# Shaping an antibody interface against ferrous iron transport protein A

The antibody Fv in this study covered two helices of bacterial ferrous iron transport protein A and the loops beside them. This surface mixed lysines and an arginine with acidic and nonpolar side chains. All structures and binding effects described here were computed, not measured.

Target: MMPLTLASVGEENIIKKVGGRPDVKKHLENLGFVAGGSVTVITMMGGNVIVNVKEARVAISKEMAQKIMI

Starting antibody: VH: EVQLVESGGGLVKPGGSLRLSCAASGFTHKALEMHWVRQTPEKRLEWVATITEVIGKIYFPDSVKGRFTISRDNAKNSLYLQMNSLRAEDTAVYYCARDEFSYDEPPPDGMAVWGQGTTVTVSS VL: DIVMTQTPLSLSVTPGQPASISCKSSQRVEDSDGDTQLNWYLQKPGQSPQLLIYYASDRASGVPDRFSGSGSGTDFTLKISRVEAEDVGVYYCMQLTEYPDTFGGGTKVEIK

This is the structural model for those sequences.
Amino acid sequence: MMPLTLASVGEENIIKKVGGRPDVKKHLENLGFVAGGSVTVITMMGGNVIVNVKEARVAISKEMAQKIMI
Amino acid sequence: EVQLVESGGGLVKPGGSLRLSCAASGFTHKALEMHWVRQTPEKRLEWVATITEVIGKIYFPDSVKGRFTISRDNAKNSLYLQMNSLRAEDTAVYYCARDEFSYDEPPPDGMAVWGQGTTVTVSS
Amino acid sequence: DIVMTQTPLSLSVTPGQPASISCKSSQRVEDSDGDTQLNWYLQKPGQSPQLLIYYASDRASGVPDRFSGSGSGTDFTLKISRVEAEDVGVYYCMQLTEYPDTFGGGTKVEIK
Repeated sequence: MMPLTLASVGEENIIKKVGGRPDVKKHLENLGFVAGGSVTVITMMGGNVIVNVKEARVAISKEMAQKIMI
Repeated sequence: EVQLVESGGGLVKPGGSLRLSCAASGFTHKALEMHWVRQTPEKRLEWVATITEVIGKIYFPDSVKGRFTISRDNAKNSLYLQMNSLRAEDTAVYYCARDEFSYDEPPPDGMAVWGQGTTVTVSS
Repeated sequence: DIVMTQTPLSLSVTPGQPASISCKSSQRVEDSDGDTQLNWYLQKPGQSPQLLIYYASDRASGVPDRFSGSGSGTDFTLKISRVEAEDVGVYYCMQLTEYPDTFGGGTKVEIK
């Protein structure tokens, strides 16, 4: 199990767990990050990770991305 | 080396106000959550406030709600606690704390890094 | 509020001997994903608290393997397999599954 911040760009991964305290966990859930769901890193730019999740393009901070385990 | 440094403590009379600051240095990643925790003269630890990266997410226990406010200045890497209507039971050492970024393990949640504390005494 | 009760209040331990600290919660310490959000902290004399254990059993970075945490639900234990002089201080458990975050009352560990 590794954090999303270590994923290869363009590689589809399955989310194993969304960690964090209730607010971070809820926030990521609302953006479409759920256990069993698919995520693909599109790019990493500045302090952000741009991904495809649930057929949407979403930007999250590196710090939030570390809570997404693949 | 990461460091949190609190300041602004002192002696204040009941009903008074005090503003605490916490300066962060050496962190390569921003905090997802920052906290204030106080330690009473009896050495009990009591959570006081949390501010999160998620907009509009601020939390207080009932004991301080309405009297304390928390704010964060990311440009200055600083956390603040405004304490109003102070009471004798607010006497404590006040610590700031934050999470710590981790790549290789489940990162710890909560208060992974603590400052040195600043002392607040509320007395007639 | 979840009340955290630690026992014993203090321990006096011969160097090299084991120590065991109990933390009991008034409600289950488990978030919506089934994770046990239970931390242990050590406050050495004159210092601020430092994280030892998170998720009930995971050691924080740099924490020696003589420290181990266990438990789930409402009953948690911190064990020190061989107490050393540097382990002296006050140990606190904390739950962070729901606000308000709450701490146990502390357990003072001394060398005799």

Numbering is sequential along each chain and follows no antibody scheme. Antibody residues are marked heavy or light, and all others belong to the target.

## Variant 1

Predicted binding was stronger for heavy Val54Ala/light Gln37Phe/light Thr97Leu than for the starting design. Where light Gln37 had only grazed Gly20, the phenylalanine lay against Gly20, Arg21 and Pro22, plausibly giving this loop a broad surface to rest on. Light position 97 still just brushed Pro22, while heavy Ala54 gave up packing against His27 and heavy Ile55 took it over. All three mutations were kept.

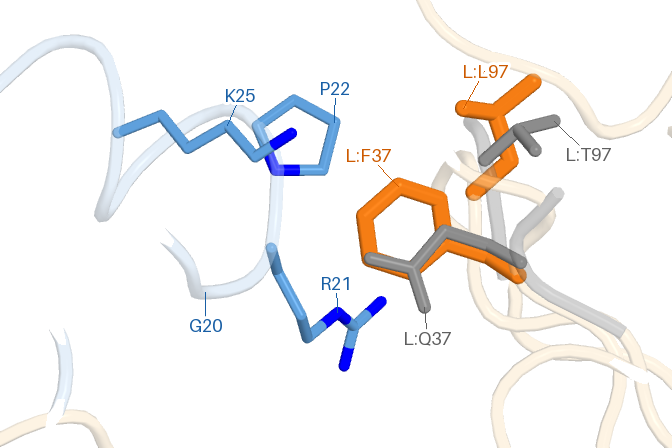
Light Gln37Phe/Thr97Leu near Gly20, Arg21 and Pro22, with old side chains gray, new ones orange and target residues blue. Here and below, any dashes link polar atoms that lie close in one sampled model; a bond that most other predictions lack is treated as absent in the text.

## Variant 2

Heavy Tyr59Lys/Tyr103Leu was expected to bind about as tightly as the best design so far. Heavy position 59 lost its hydrogen bond to Asp23, while heavy Leu103 made only glancing contacts with Met1, Pro3 and Leu6. Renewed packing of heavy Leu32 against Val24 and Met64 may have offset the loss. Neither mutation was kept.

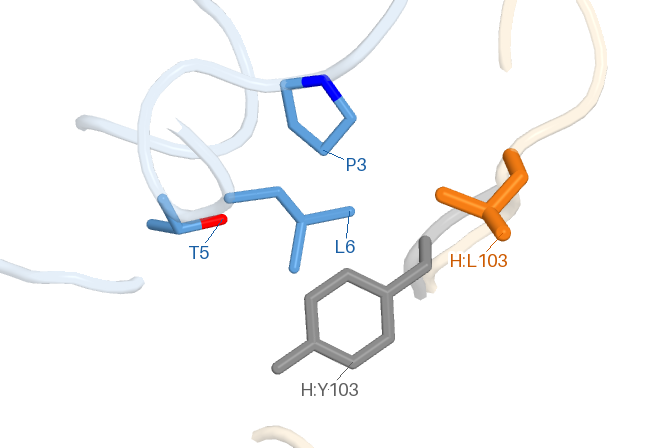
Heavy Tyr103Leu beside Pro3, Thr5 and Leu6.

## Variant 3

Heavy Phe101Asn/heavy Asp109Gln/light Asp31Ile produced weaker predicted binding and was dropped. Two salt bridges disappeared, from heavy Asp109 to Lys67 and from light Asp31 to Lys25. Heavy Asn101 gained a hydrogen bond to Gln66 but lost the ring's contact with Glu63. Removing negative charge opposite lysines was a likely cost.

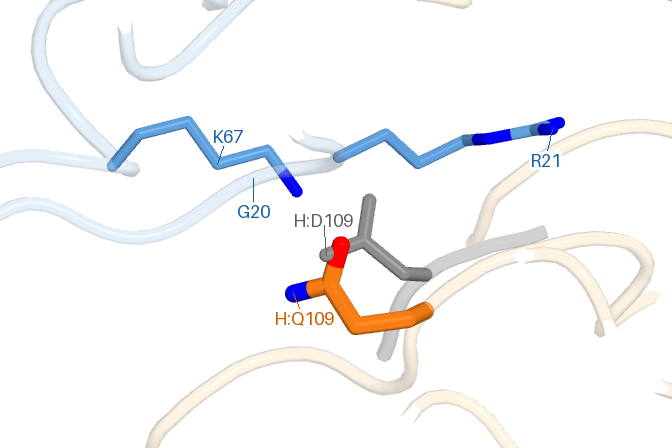
Heavy Asp109Gln near Gly20, Arg21 and Lys67.

## Variant 4

With heavy Glu105Phe/light Tyr99Glu, engagement with the target was predicted to suffer. Light Glu99 traded the tyrosine's packing and hydrogen bond with Arg21 for a salt bridge, but also sat near Asp23, which probably repelled it. Heavy Phe105 touched Met1 and Met69, as the glutamate had. The pair was discarded.

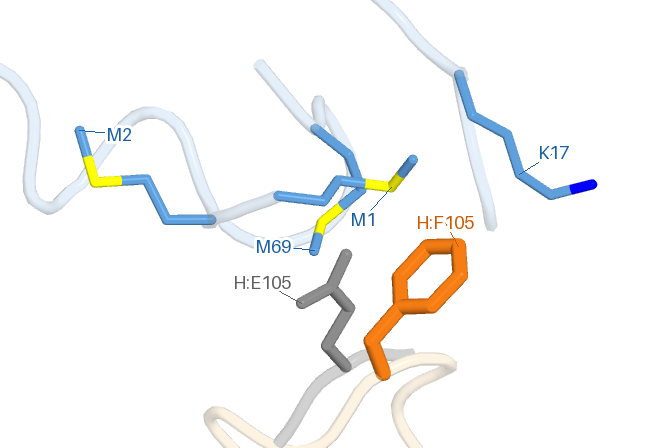
Heavy Glu105Phe beside Met1 and Met69.

## Variant 5

The model suggested that heavy Ile55Arg/heavy Glu105Ser/light Tyr99Ala lowered affinity, and it was set aside. Heavy Arg55 lost the isoleucine's fit against Asp23 and His27, heavy Ser105 scarcely reached Met1 and Met69, and light Ala99 released Arg21. Any of these losses could have contributed.

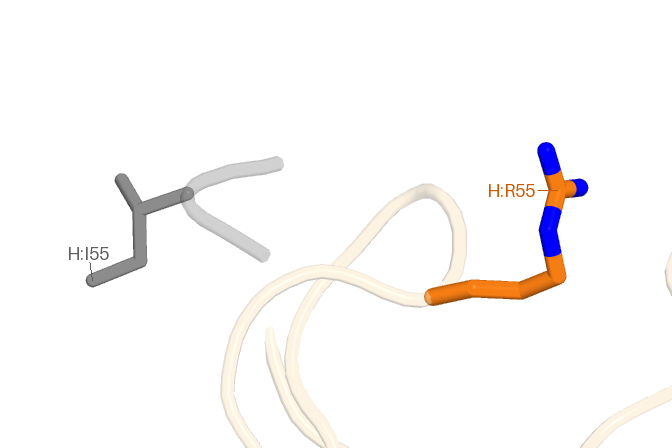
Heavy Ile55Arg, with the old antibody laid onto the new pose and no target residue close enough to draw.

## Variant 6

Computed binding for heavy Asp109Tyr/light Phe37Val fell far below that of the best design so far. Heavy Tyr109 hydrogen-bonded to the Arg21 backbone but could not form the salt bridge with Lys67. Light Val37, apparently too short, lost contact with Gly20, Arg21 and Pro22, and the backbone hydrogen bond from light Leu96 to Arg21 also vanished. Both mutations were rejected.

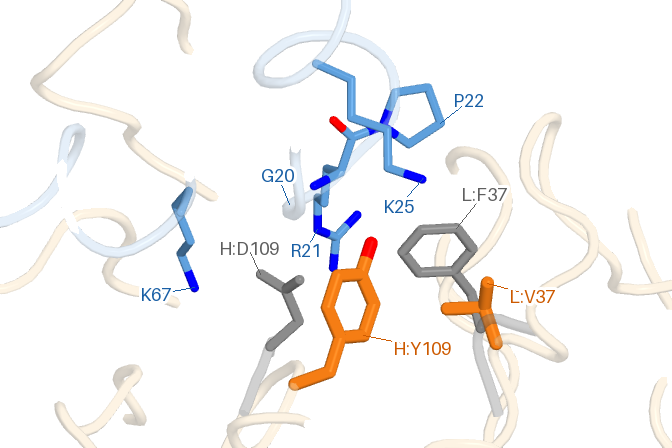
Heavy Asp109Tyr/light Phe37Val around Gly20, Arg21, Pro22 and Lys67.

## Variant 7

Heavy Lys30Val/Tyr59Gly was expected to bind about as well as the best design so far, which stayed unchanged. Hydrogen bonds to Glu63 and Asp23 were lost, while heavy Lys57 settled against Asp23 and heavy Leu32 against Val24 and Met64. As in variant 2, the hydrogen bond from heavy Tyr59 seemed dispensable.

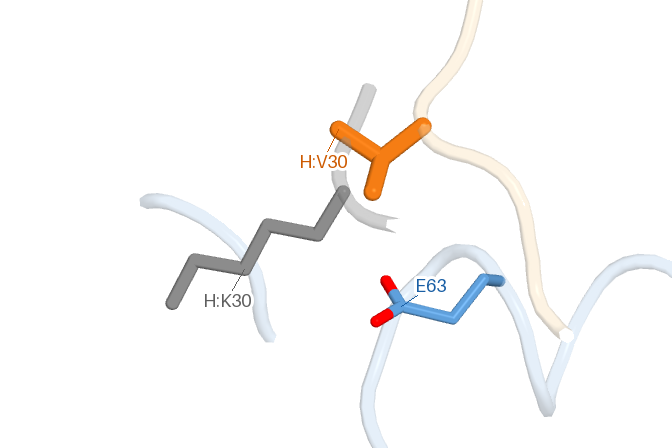
Heavy Lys30Val next to Glu63.

## Variant 8

Light Phe37Leu/Tyr99Asn produced much weaker modelled binding and was not kept. Light Leu37 only skimmed Gly20 and Pro22, suggesting that hydrophobicity could not substitute for the ring's shape. Light Asn99 retained a hydrogen bond to Arg21 without the tyrosine's packing, and light Leu96 lost its backbone bond to that arginine.

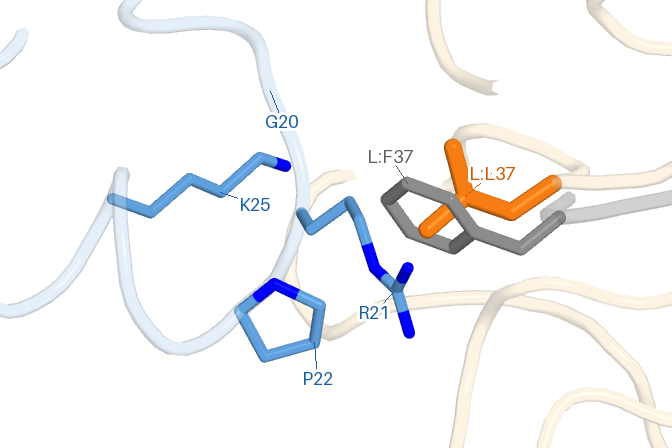
Light Phe37Leu facing Gly20, Arg21 and Pro22.

## Variant 9

Once the antibody took on heavy Pro106Met/Pro107Gly, its predicted engagement was enhanced. Heavy Pro106 had made no lasting contact, whereas the methionine reached Lys17, Gly19, Lys67 and Met69 and formed a backbone hydrogen bond to Lys67. A flexible nonpolar side chain can nestle against the hydrocarbon stems of lysines. Heavy Gly107 hardly met the target, but removing both prolines may have let the loop adjust. Both mutations were carried forward.

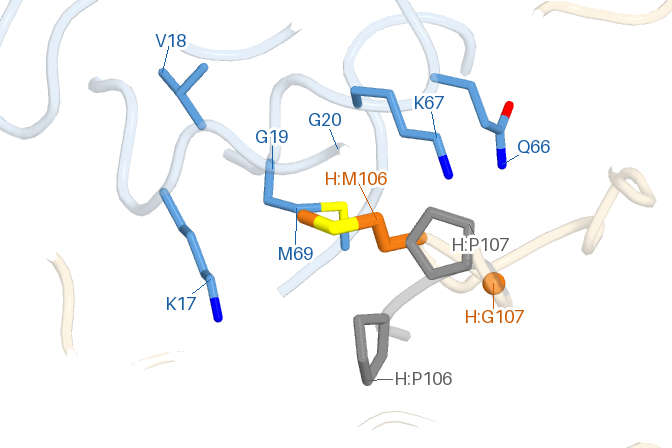
Heavy Pro106Met/Pro107Gly near Lys17, Gly19, Lys67 and Met69.

## Variant 10

In the model, heavy Tyr103Ile/light Phe37Pro left affinity far lower than before, and it was dropped. Light Pro37 lost contact with Gly20, Arg21 and Pro22, and the links from light Leu96 to Arg21 and light Asp35 to Lys25 broke too. Heavy Ile103 exchanged packing against Leu6 for a backbone hydrogen bond to Gln66, apparently too little to compensate.

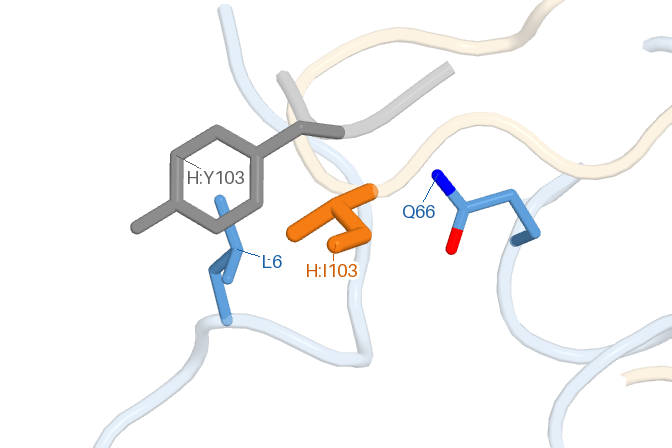
Heavy Tyr103Ile near Leu6 and Gln66.

## Variant 11

Predicted binding strength for heavy Asp109Leu/light Phe37Val was far below that of the best design so far. As in variant 6, the Lys67 salt bridge and the ring's packing disappeared together. This time the antibody also shifted on the target and lost backbone hydrogen bonds to Glu63 and Gln66. Neither mutation was retained.

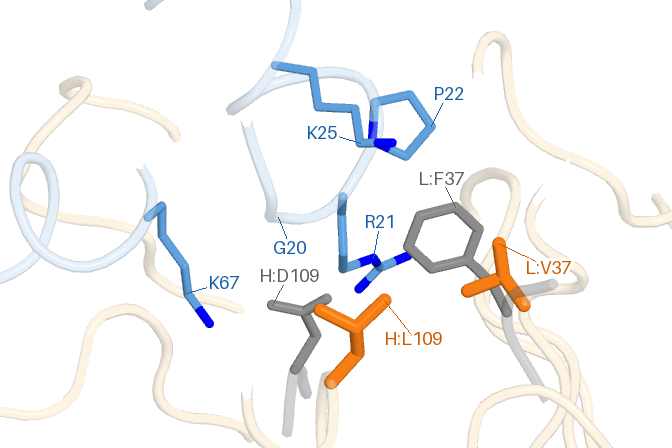
Heavy Asp109Leu/light Phe37Val around Gly20, Arg21, Pro22 and Lys67.

## Variant 12

Heavy Leu32Ala/light Leu96Asp/light Tyr99Arg was expected to bind much more weakly and was rejected. Heavy Leu32 had spanned both helices through Val24, Glu63, Met64 and Lys67, whereas alanine reached only Glu63. Light Asp96 formed a salt bridge with Arg21 but lost the backbone hydrogen bond. Light Arg99 paired with Asp23 while bringing positive charge near Arg21. The new ion pairs seemingly could not repay these costs.

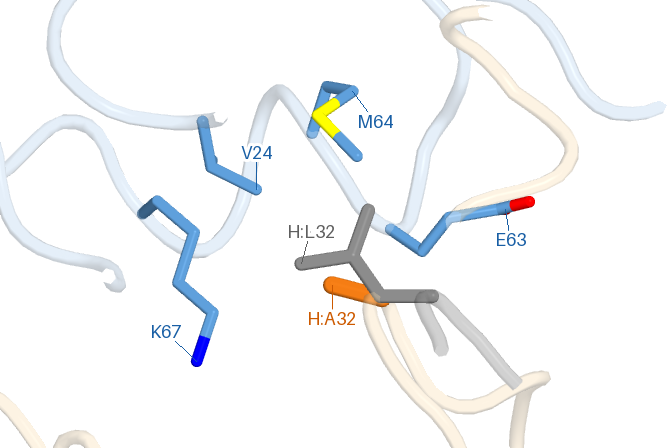
Heavy Leu32Ala among Val24, Glu63, Met64 and Lys67.

## Variant 13

Heavy Thr52Ile/light Tyr55Trp produced tighter predicted binding, and both mutations were kept. Heavy Thr52 had just brushed Asp23, whereas isoleucine made a nonpolar contact with Val24. Elsewhere, heavy Lys30 swapped its backbone bond to Glu63 for a salt bridge, and light Tyr99 hydrogen-bonded to Asp23. Light Trp55 made no stable contact, leaving its role unexplained.

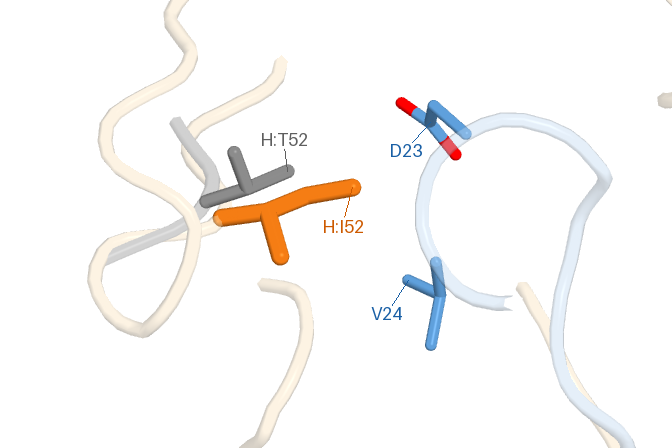
Heavy Thr52Ile beside Asp23 and Val24.

## Variant 14

With heavy Ala31Ser/light Phe37Val, modelled engagement was impaired, so the pair was discarded. Heavy position 31 grazed Glu63 before and after. The likelier cause was light Val37, which again lost the loop around Arg21, along with the backbone bond from light Leu96.

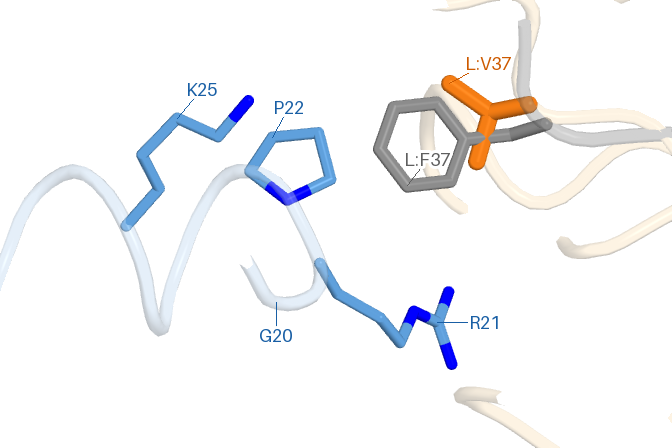
Light Phe37Val facing Gly20, Arg21 and Pro22.

## Variant 15

The model indicated that heavy Ile55Asn/light Asp35Glu sharply reduced affinity. Heavy Ile55 had covered Asp23, Val24, His27 and Met64, and the polar asparagine held none of them. Heavy Leu32 and heavy Ile52 also lost Val24, suggesting that these nonpolar residues worked as a cluster. Light Glu35 kept the salt bridge to Lys17 but not to Lys25. The variant was dropped.

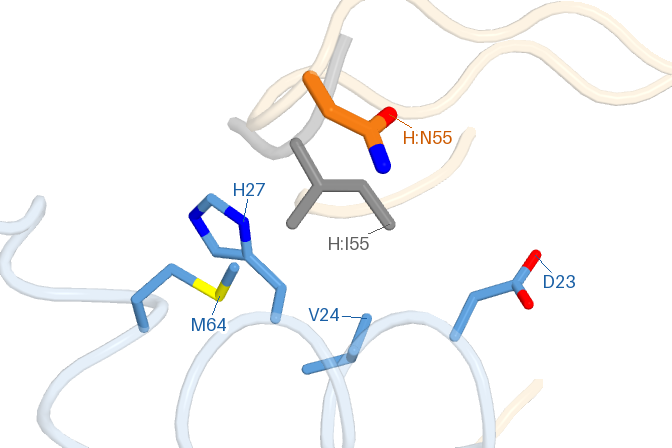
Heavy Ile55Asn near Asp23, Val24, His27 and Met64.

## Variant 16

Computed binding was weaker for heavy Asp99Pro/Tyr103Asp/Met106Pro than for the best design so far. Proline at heavy position 106 retained only Met69 of the methionine's partners, and heavy Asp103 lost the tyrosine's packing against nonpolar Leu6. Heavy Pro99 gave up just a faint contact with Lys67, while heavy Glu33 lost its salt bridge to Arg21. None of the mutations was kept.

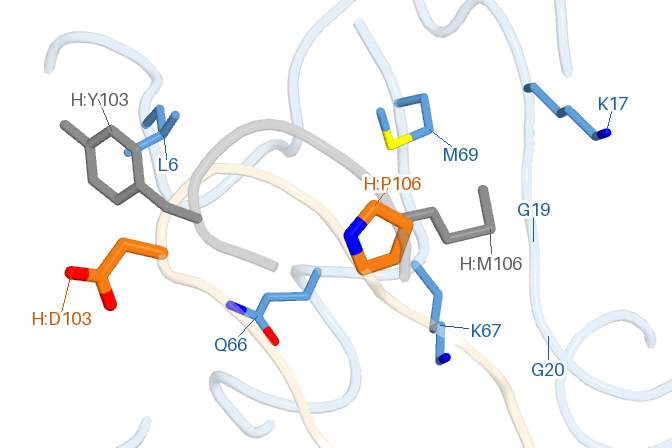
Heavy Tyr103Asp/Met106Pro near Leu6, Lys17, Lys67 and Met69.

## Variant 17

Heavy Leu32Trp/heavy Glu105Met/light Leu96Tyr was expected to bind far more weakly and was rejected. Heavy Trp32 contacted only Glu63, as alanine had, suggesting that the space between the helices suited a medium-sized side chain. Heavy Met105 and light Tyr96 lost backbone hydrogen bonds to Gln66 and Arg21, respectively.

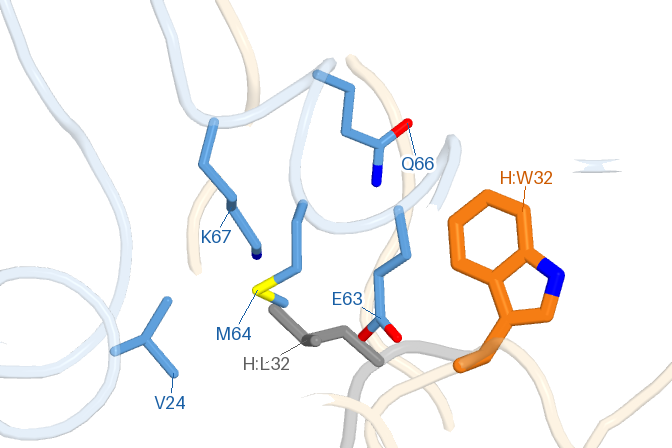
Heavy Leu32Trp near Val24, Glu63, Met64 and Lys67.

## The resulting design

Variant 13 was the best overall, with far stronger predicted binding than the start and a confidently modelled interface. It carried heavy Thr52Ile/Val54Ala/Pro106Met/Pro107Gly and light Gln37Phe/Tyr55Trp/Thr97Leu.

Final antibody: VH: EVQLVESGGGLVKPGGSLRLSCAASGFTHKALEMHWVRQTPEKRLEWVATIIEAIGKIYFPDSVKGRFTISRDNAKNSLYLQMNSLRAEDTAVYYCARDEFSYDEMGPDGMAVWGQGTTVTVSS VL: DIVMTQTPLSLSVTPGQPASISCKSSQRVEDSDGDTFLNWYLQKPGQSPQLLIYWASDRASGVPDRFSGSGSGTDFTLKISRVEAEDVGVYYCMQLLEYPDTFGGGTKVEIK

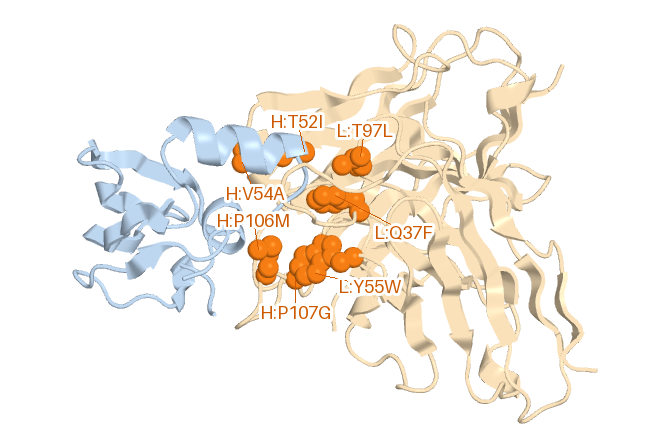
The whole final complex, with the target pale blue, the antibody pale orange and side chains that differ from the start as orange spheres.

## What this target wants from a binder

Because mutations always came in groups, preferences at single positions remain inferences. The predictions favored enclosing the Arg21 loop with the rings of light Phe37 and light Tyr99, supported by light Leu96. They also favored branched aliphatic side chains at heavy positions 32, 52 and 55 around Val24 and Met64, and a flexible methionine at heavy 106, followed by glycine, reaching toward Lys17, Lys67 and Met69.

Acidic residues complemented this packing: heavy Asp109 met Lys67, heavy Glu33 and light Asp101 met Arg21, and light aspartates 31, 33 and 35 gathered around Lys25, the last also reaching Lys17. Heavy Tyr59 appeared replaceable.

The predictions argued against removing the ring at light 37 or 99, placing polar residues at heavy 55, greatly resizing heavy 32 or neutralizing heavy 109. Charge at light 99 also looked unfavorable, because with Arg21 and Asp23 so close together, either sign met a like charge as well as a partner.